User: What surface does this minibinder cover on its target, a DUF3558 family protein from Dietzia?

Target: MAAGVVLSGCASTDGGEDTSTTTSPAAAEKPGNPWDLPIEQRPALFDPCAEIPIEAIEEGVGKAVQPIESLTRHEPGTLMSCGWKSPEVHFSALSTWKAREEYLADRAFVVRDREYRKSGRTSLRLVEKGDTLGGTCLQLFFTSAGTVWLRLDSTDGLGRFKGKELVNACDALDAATESVLPFVPKGDFK

Starting binder: MEIDLSGLSEKERKEFEEFAKQYLKYRKEVGGTPRSFNSFFYQFPIDRNSEALQEVMEEFKKEVNK

Modelled complex:
């Protein structure tokens, strides 16, 4: 007596494919230039605390670095930042959607080079107005994930950095950024 | 410390107050120097093109670096 074992594949598929299916908006189109979108529709800002490994910072500014907790900002869509200190320098990275022309119009800065080229990248190089010792230098990259700036401040005037006497902080910033730049998003938006 | 805020709009006054609060926190961590002020100021999202706000900021900078 072979029993037909009836599997109750209870596939009751009495579903009307029904009348209207709303298409999911999950297939959003990618913009060509995120800077053309309203800020709230732009991609997430680069997060320097999450994206730059501490080893890259140590390679750039030395093994004795410590985080600067009060420079840690995590305000998605608005500002993301991180900072590190060594005995010789403070180094920081910041991301925001503040545009190139806003930095060019900022009276706190003097433009050292509008298209500074180093390590295969082009950046806006700024120094601070009135910084006669050259103790601060900035490099700004206008990327697909926001404006990313790298900043270096000498802590004791222009002392020494990585075994060399400094002439200005921009030399130290160039040296410090070599290991960091691979983690900075691509782009050179105008 | 007394800084005249009467020239600021309500929005500017709130921006200054938040800046000053956060800067004093930062200053405890890294020490109070003109360079530490500039490092923080240029990272904080504040309208640096407002003349009234910039005058208040310069006065605050002088006060905290005495």
């Amino acid at each position: 007596m072979a029993a037909g074992v009836v599997l109750s594949g209870c596939a009751s598929t009495d579903g009307g494919e029904d009348t209207s299916t709303t298409t999911s908006p999950a297939a959003a189109e990618k913009p060509g230039n995120p800077w053309d979108l309203p800020i709230e529709q732009r991609p997430a800002l680069f997060d320097p605390c999450a994206e730059i490994p501490i080893e890259a910072i140590e390679e750039g500014v030395g093994k004795a670095v410590q985080p600067i907790e009060s420079l840690t900002r995590h305000e998605p869509g608005t500002l993301m930042s991180c900072g590190w200190k060594s005995p010789e320098v403070h180094f920081s990275a910041l991301s925001t959607w503040k545009a190139r022309e806003e930095y060019l119009a900022d009276r706190a800065f003097v433009v050292r080079d509008r298209e500074y080229r180093k390590s295969g990248r082009t950046s806006l190089r700024l120094v601070e107005k009135g910084d006669t010792l050259g103790g601060t230098c900035l490099q700004l990259f206008f990327t697909s994930a926001g404006t990313v700036w790298l900043r270096l401040d000498s802590t004791d005037g222009l002392g020494r950095f990585k075994g060399k006497e400094l002439v200005n902080a921009c030399d130290a910033l160039d040296a410090a950024t070599e290991s960091v730049l691979p983690f900075v998003p691509k782009g050179d938006f105008k | 410390m007394e800084i005249d805020l009467s020239g600021l709009s309500e929005k500017e006054r709130k921006e200054f107050e938040e800046f000053a609060k956060q800067y004093l926190k930062y200053r405890k961590e890294v020490g109070g120097t003109p360079r530490s002020f500039n490092s923080f100021f240029y990272q904080f999202p504040i309208d640096r093109n407002s003349e009234a706000l910039q005058e208040v900021m310069e006065e605050f900078k002088k006060e905290v670096n005495k």

Model: It covers a strand face bearing the target's Ser92, Leu94 and Trp149, the neighboring loops, and a short helix from Glu69 to Leu71. All structures and outcomes here are computed, and none has been checked by experiment.

User: Round one is Glu29Trp, in the binder's first helix. What does it replace?

Model: Glu29 rests against the target's Ile68 and Glu69 and hydrogen-bonds to the Glu69 and Ser70 backbone, the Ser70 side chain and, through its own backbone, Lys85. The variant ranks far worse, with no reliable placement on the target. A bulky indole probably cannot replace a carboxylate that accepts hydrogen bonds from backbone amides.

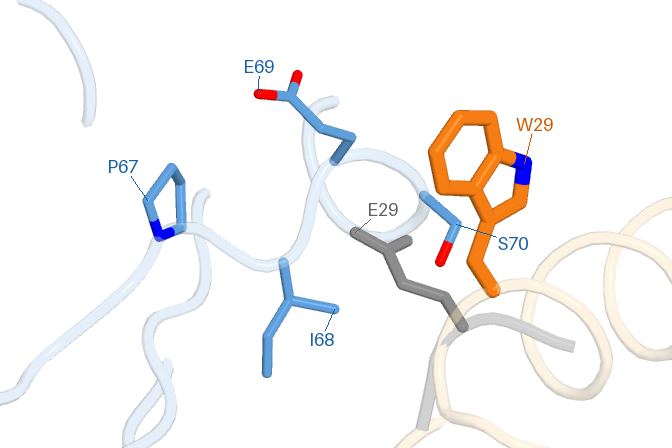
Glu29Trp overlaid on the earlier pose near Ile68, Glu69 and Ser70, with the old side chain gray, the new orange and target residues blue. Only one of the repeated predictions is pictured each time, with dashes for its possible hydrogen bonds; only those that persist from model to model count as bonds in the text.

User: What about Tyr26Asp/Gln43Asp/Asn49His?

Model: The binder's Tyr26 covers the target's Ile68, Ser70 and Leu71. Gln43, in the second helix, meets Leu71, Leu94 and Trp149 and hydrogen-bonds to Ser92, while Asn49 grazes Arg107. Predicted binding is greatly reduced, and the pose becomes uncertain. Placing charges against hydrophobic patches may be responsible, though no substitution is isolated.

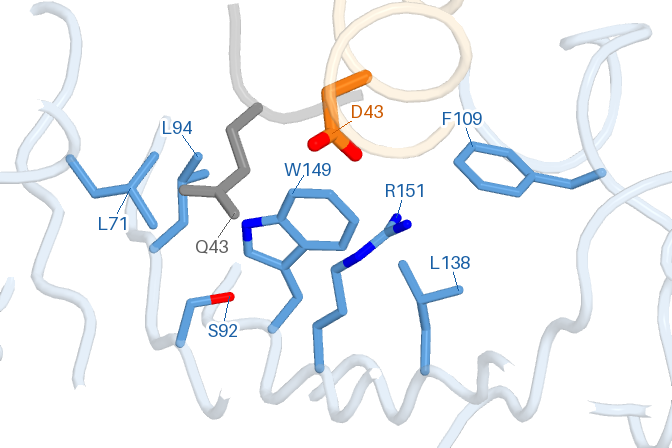
Gln43Asp overlaid on the earlier pose near Ser92, Leu94 and Trp149.

User: And Lys25Leu/Asn38Tyr/Glu51Asp?

Model: Lys25 brushes the target's Ser70, Asn38 skims Glu128 and Arg151, and Glu51 forms a salt bridge with Arg107. Predicted binding is essentially unchanged, so the starting design remains the incumbent. The replacements make similar contacts, suggesting tolerant edge positions.

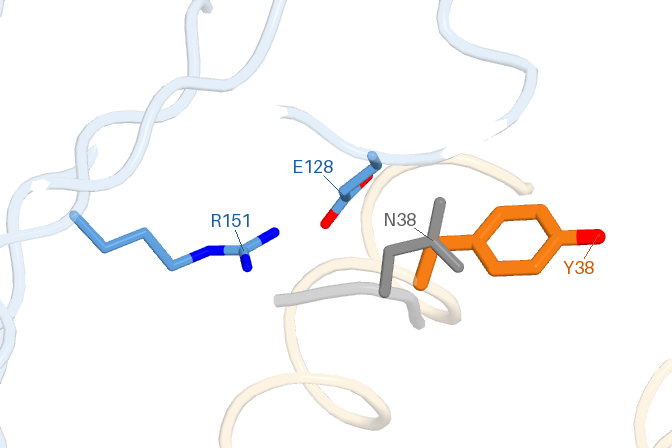
Asn38Tyr beside Glu128 and Arg151.

User: How does Glu29Asn/Gln43Phe fare?

Model: These residues hydrogen-bond to the target's short helix and Ser92, respectively. The pair ranks worse, and no dependable pose emerges. Asparagine is shorter and uncharged, and phenylalanine's ring cannot bond to Ser92 as the amide does, so either could contribute.

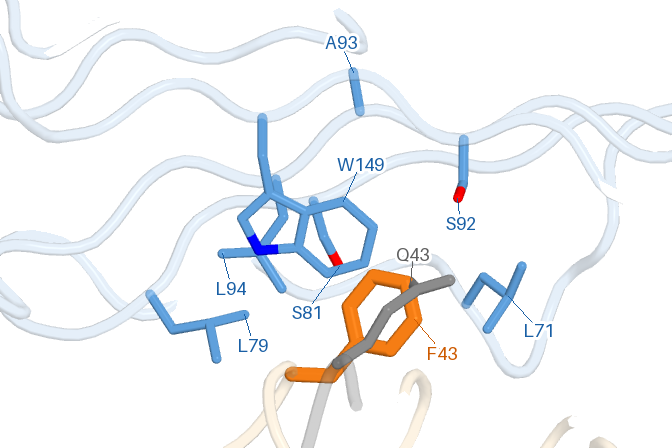
Gln43Phe among Leu71, Ser92, Leu94 and Trp149.

User: What does Pro45Trp do?

Model: Pro45, in the loop after the binder's second helix, leans on the target's Leu79. The substitution is predicted to be harmless but brings no gain and is not kept. Tryptophan finds no lasting partner, while the binder's Ser39 gains a hydrogen bond to Arg151 and its Tyr42 loses Ala108. The Leu79 contact seems dispensable.

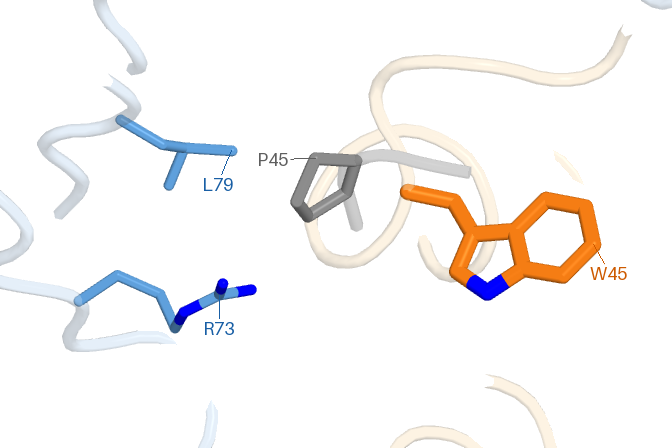
Pro45Trp near Arg73 and Leu79.

User: Next is Glu29His/Ser39Asp/Phe44Leu.

Model: Glu29 grips the target's short helix, Ser39 hydrogen-bonds to Asp153, and Phe44 lies against Arg73. The modelled interface deteriorates sharply, leaving no trustworthy pose. Losing the glutamate could explain this, as could repulsion between the binder's new aspartate and Asp153.

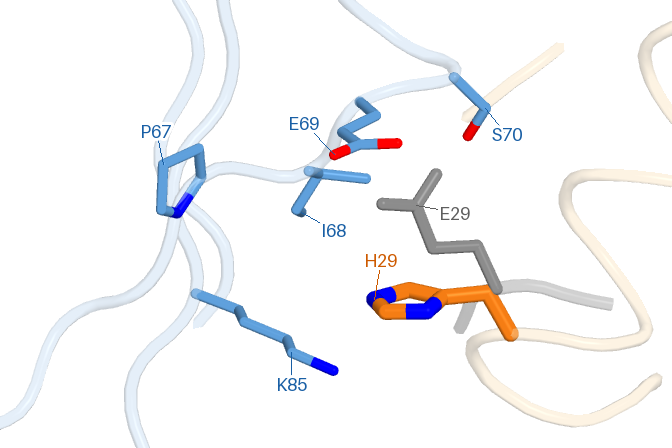
Glu29His beside Glu69, Ser70 and Lys85.

User: And Pro45Asp?

Model: This again replaces the proline touching the target's Leu79. The design is predicted to bind more tightly and becomes the incumbent. Asp45 forms a salt bridge with the target's Lys98, a charge pairing that plausibly explains the gain.

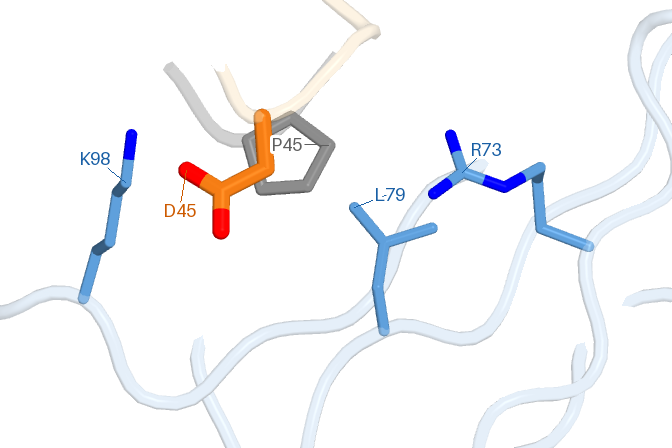
Pro45Asp near Arg73, Leu79 and Lys98.

User: What happens with Arg48Met?

Model: Arg48, in the same binder loop, pairs with the target's Asp106 but sits near the like-charged Lys98. The substitution is predicted to be harmful. Methionine makes no persistent contact, and the binder's Gln43 loses Trp149 while gaining a backbone hydrogen bond to Arg73. The salt bridge apparently outweighs the repulsion.

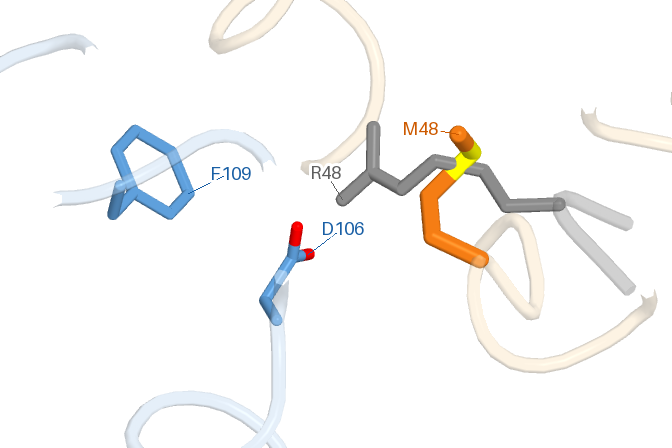
Arg48Met near Asp106 and Phe109.

User: How about Ser39Tyr/Tyr42Lys?

Model: In the incumbent, Ser39 hydrogen-bonds to the target's Arg151 and Asp153, and Tyr42 lies across Ala108, Phe109 and Glu128. This variant is predicted to bind more weakly. Tyr39 contacts Trp149 and Arg151 without those bonds, and Lys42 pairs with Asp106, which the binder's Arg48 releases. The new contacts seem a poor exchange.

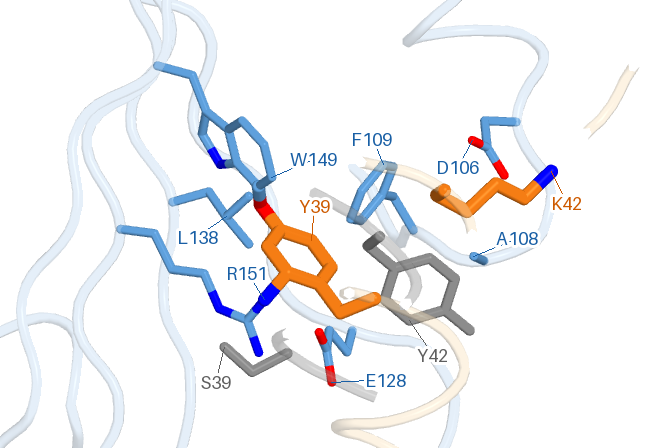
Ser39Tyr/Tyr42Lys among Asp106, Phe109, Trp149 and Arg151.

User: And Asp45Pro/Glu51Pro/Gln54Leu?

Model: Asp45 pairs with the target's Lys98, while Glu51 and Gln54, in the third helix, have no stable target partners in the incumbent. The modelled interface improves greatly, and all three are carried forward. Pro45 meets Arg73 and Leu79, the binder's Arg35 gains contact with Asp153, and Pro51 and Leu54 stay clear. Since aspartate earlier outranked proline at 45, the other substitutions may help by settling the binder's fold, but none is tested alone.

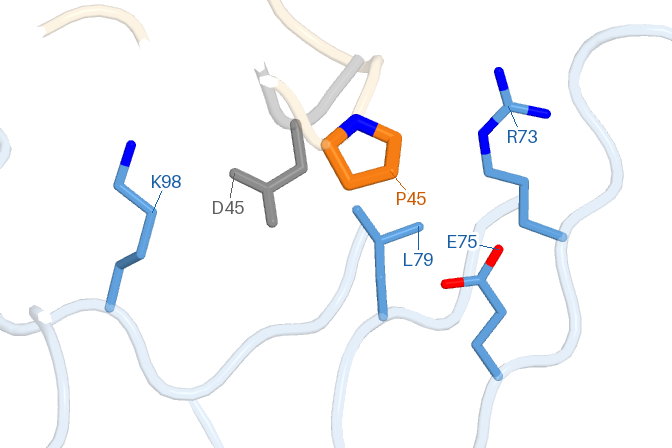
Asp45Pro near Arg73, Leu79 and Lys98.

User: What of Glu29Asn/Ser39Thr?

Model: Glu29 bonds to the target's Glu69 and Ser70, and Ser39 to Arg151 and Asp153. Predicted binding is heavily reduced, with no credible placement. Threonine keeps a hydroxyl, so the lost carboxylate is the likelier cause, although the added methyl could also interfere.

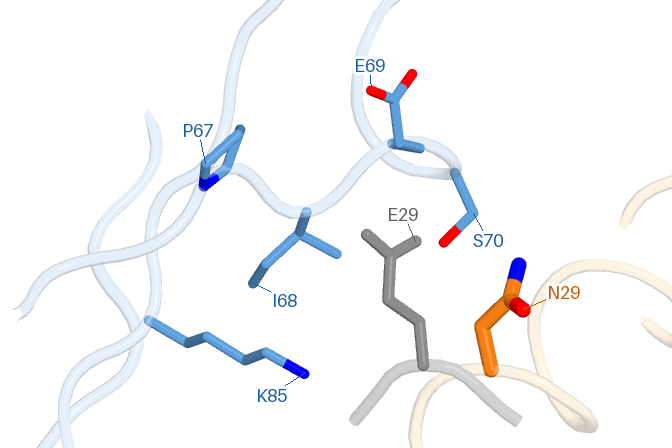
Glu29Asn beside Glu69, Ser70 and Lys85.

User: And Phe40Gln?

Model: Phe40, in the second helix, sits against the target's Leu71. The variant ranks much worse. The binder shifts, Gln40 meets Arg151 instead, and despite new hydrogen bonds elsewhere, the binder's Arg35 loses its bonds to Asp131 and Thr136. Hydrophobic contact with Leu71 probably holds the orientation.

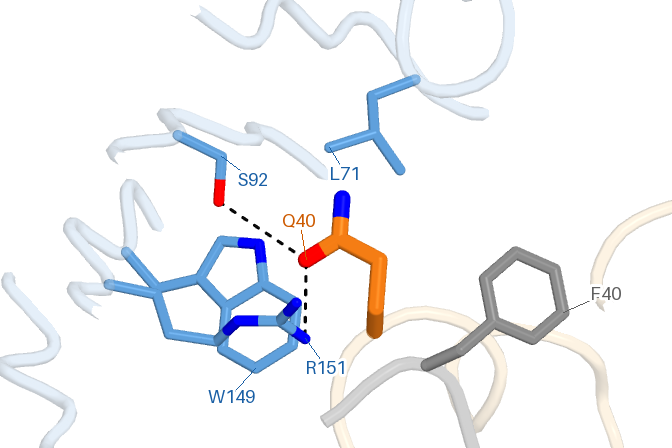
Phe40Gln near Leu71 and Arg151, with the old binder overlaid on the new pose.

User: What does Gln43Leu do?

Model: Gln43 hydrogen-bonds to the target's Ser92 while touching Leu94 and Trp149. The substitution is predicted to be very harmful. Leucine keeps both hydrophobic contacts and adds Leu71, but loses the hydrogen bond. This suggests that Ser92 needs a polar partner despite its greasy surroundings.

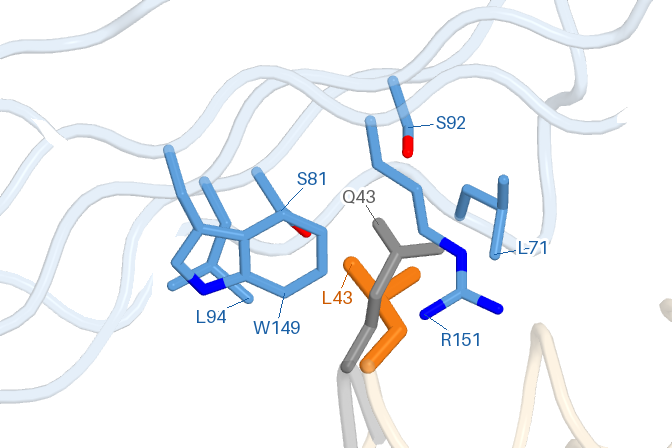
Gln43Leu among Leu71, Ser92, Leu94 and Trp149.

User: And Glu29Gly?

Model: This removes the side chain bonded to the target's Glu69 and Ser70. The design is predicted to bind far more weakly, and its position becomes uncertain. Glycine adds no bulk, so the missing hydrogen bonds are a likely cause, perhaps alongside a loosened binder helix.

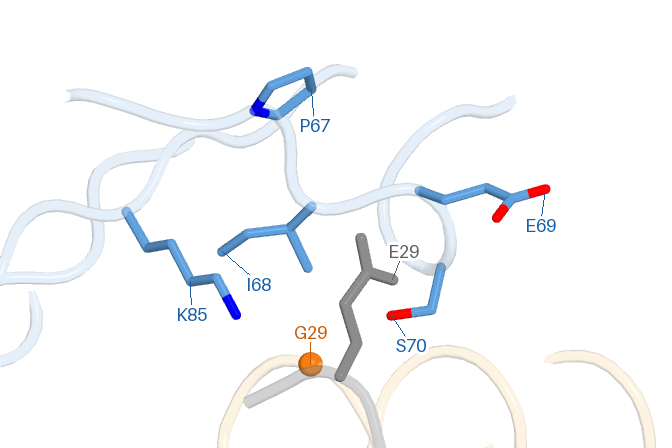
Glu29Gly beside Glu69, Ser70 and Lys85.

User: How does Glu29Asp/Phe44Tyr/Asp47Pro fare?

Model: Glu29 holds the target's short helix, Phe44 rests on Arg73, and Asp47 has no regular partner. The modelled interface deteriorates severely. Asp29 keeps its bonds to Ser70 and Lys85 but loses Glu69, and Tyr44 only grazes Arg73. Aspartate may be too short, though the other substitutions, including the loop proline, could share the blame.

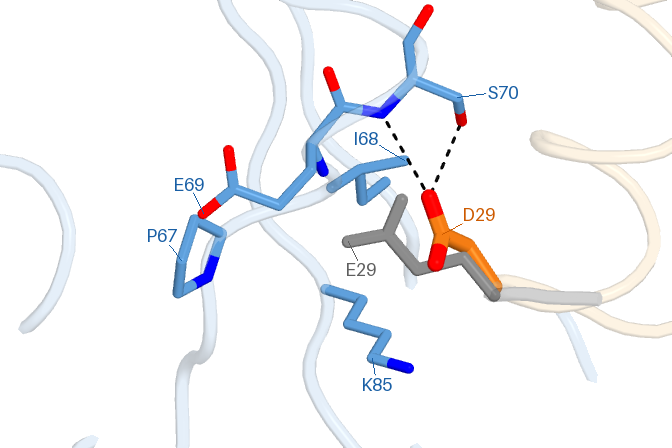
Glu29Asp beside Glu69, Ser70 and Lys85.

User: What about Lys21Glu/Asn65Leu?

Model: Lys21, in the first helix, and Asn65, in the third, make no sustained target contact. The pair ranks better and is kept. Neither replacement engages the target, and the binder's Tyr26 loses contact with Ser70, so the contacts do not explain the gain.

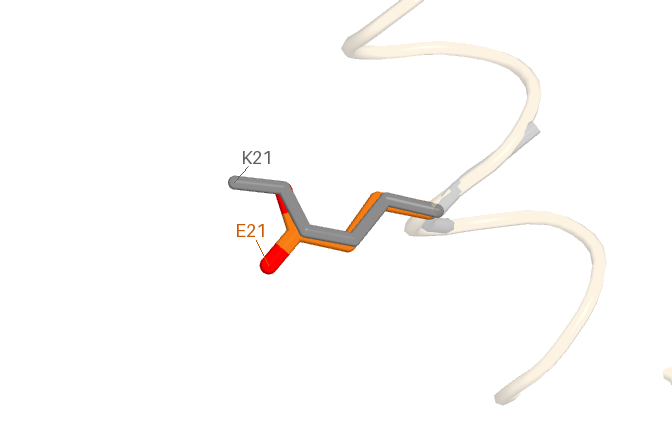
Lys21Glu, with no target residue close enough to draw.

User: Which design is best overall, and what does this target want?

Model: The best carries Lys21Glu/Glu51Pro/Gln54Leu/Asn65Leu, with Pro45 restored. It ranks far better than the start and has a confidently predicted interface, although all four substituted positions lie outside it.

Final binder: MEIDLSGLSEKERKEFEEFAEQYLKYRKEVGGTPRSFNSFFYQFPIDRNSPALLEVMEEFKKEVLK

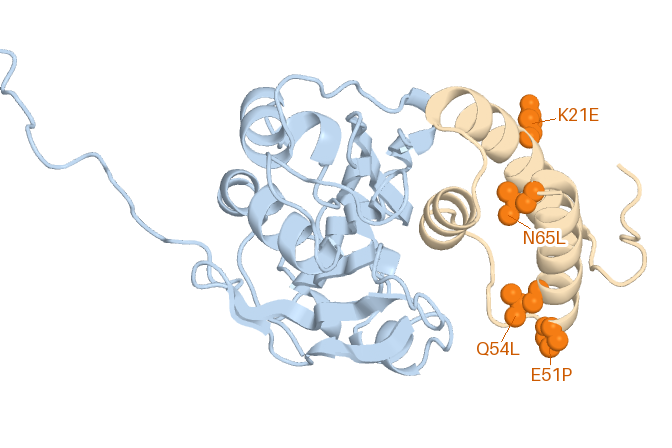
The final complex, with the target pale blue, the binder pale orange and side chains that differ from the start as orange spheres.

The predictions favor a binder with glutamate at 29, reaching the target's Glu69 and Ser70 backbone; a hydrophobic ring at 40 against Leu71; glutamine at 43, bonding to Ser92 beside Leu94 and Trp149; and a positive charge at 48 for Asp106. Each is supported by a single substitution.

Evidence from combined substitutions is less direct, but favors the binder's aromatic Tyr26 over Ile68 and Leu71, Tyr42 over Phe109, Phe44 against Arg73, and small, polar Ser39 for Arg151 and Asp153. The binder's Val30 against Ile68 and His90, and its Arg35 paired with Asp131, also contribute contacts but are never varied.

Binder positions 25, 38 and 45 appear more tolerant, and changes away from the interface are worth exploring. The predictions argue against shortening or enlarging the binder's Glu29, making position 40 polar, neutralizing position 48, or trading the hydrogen bond at 43 for more hydrophobic contact.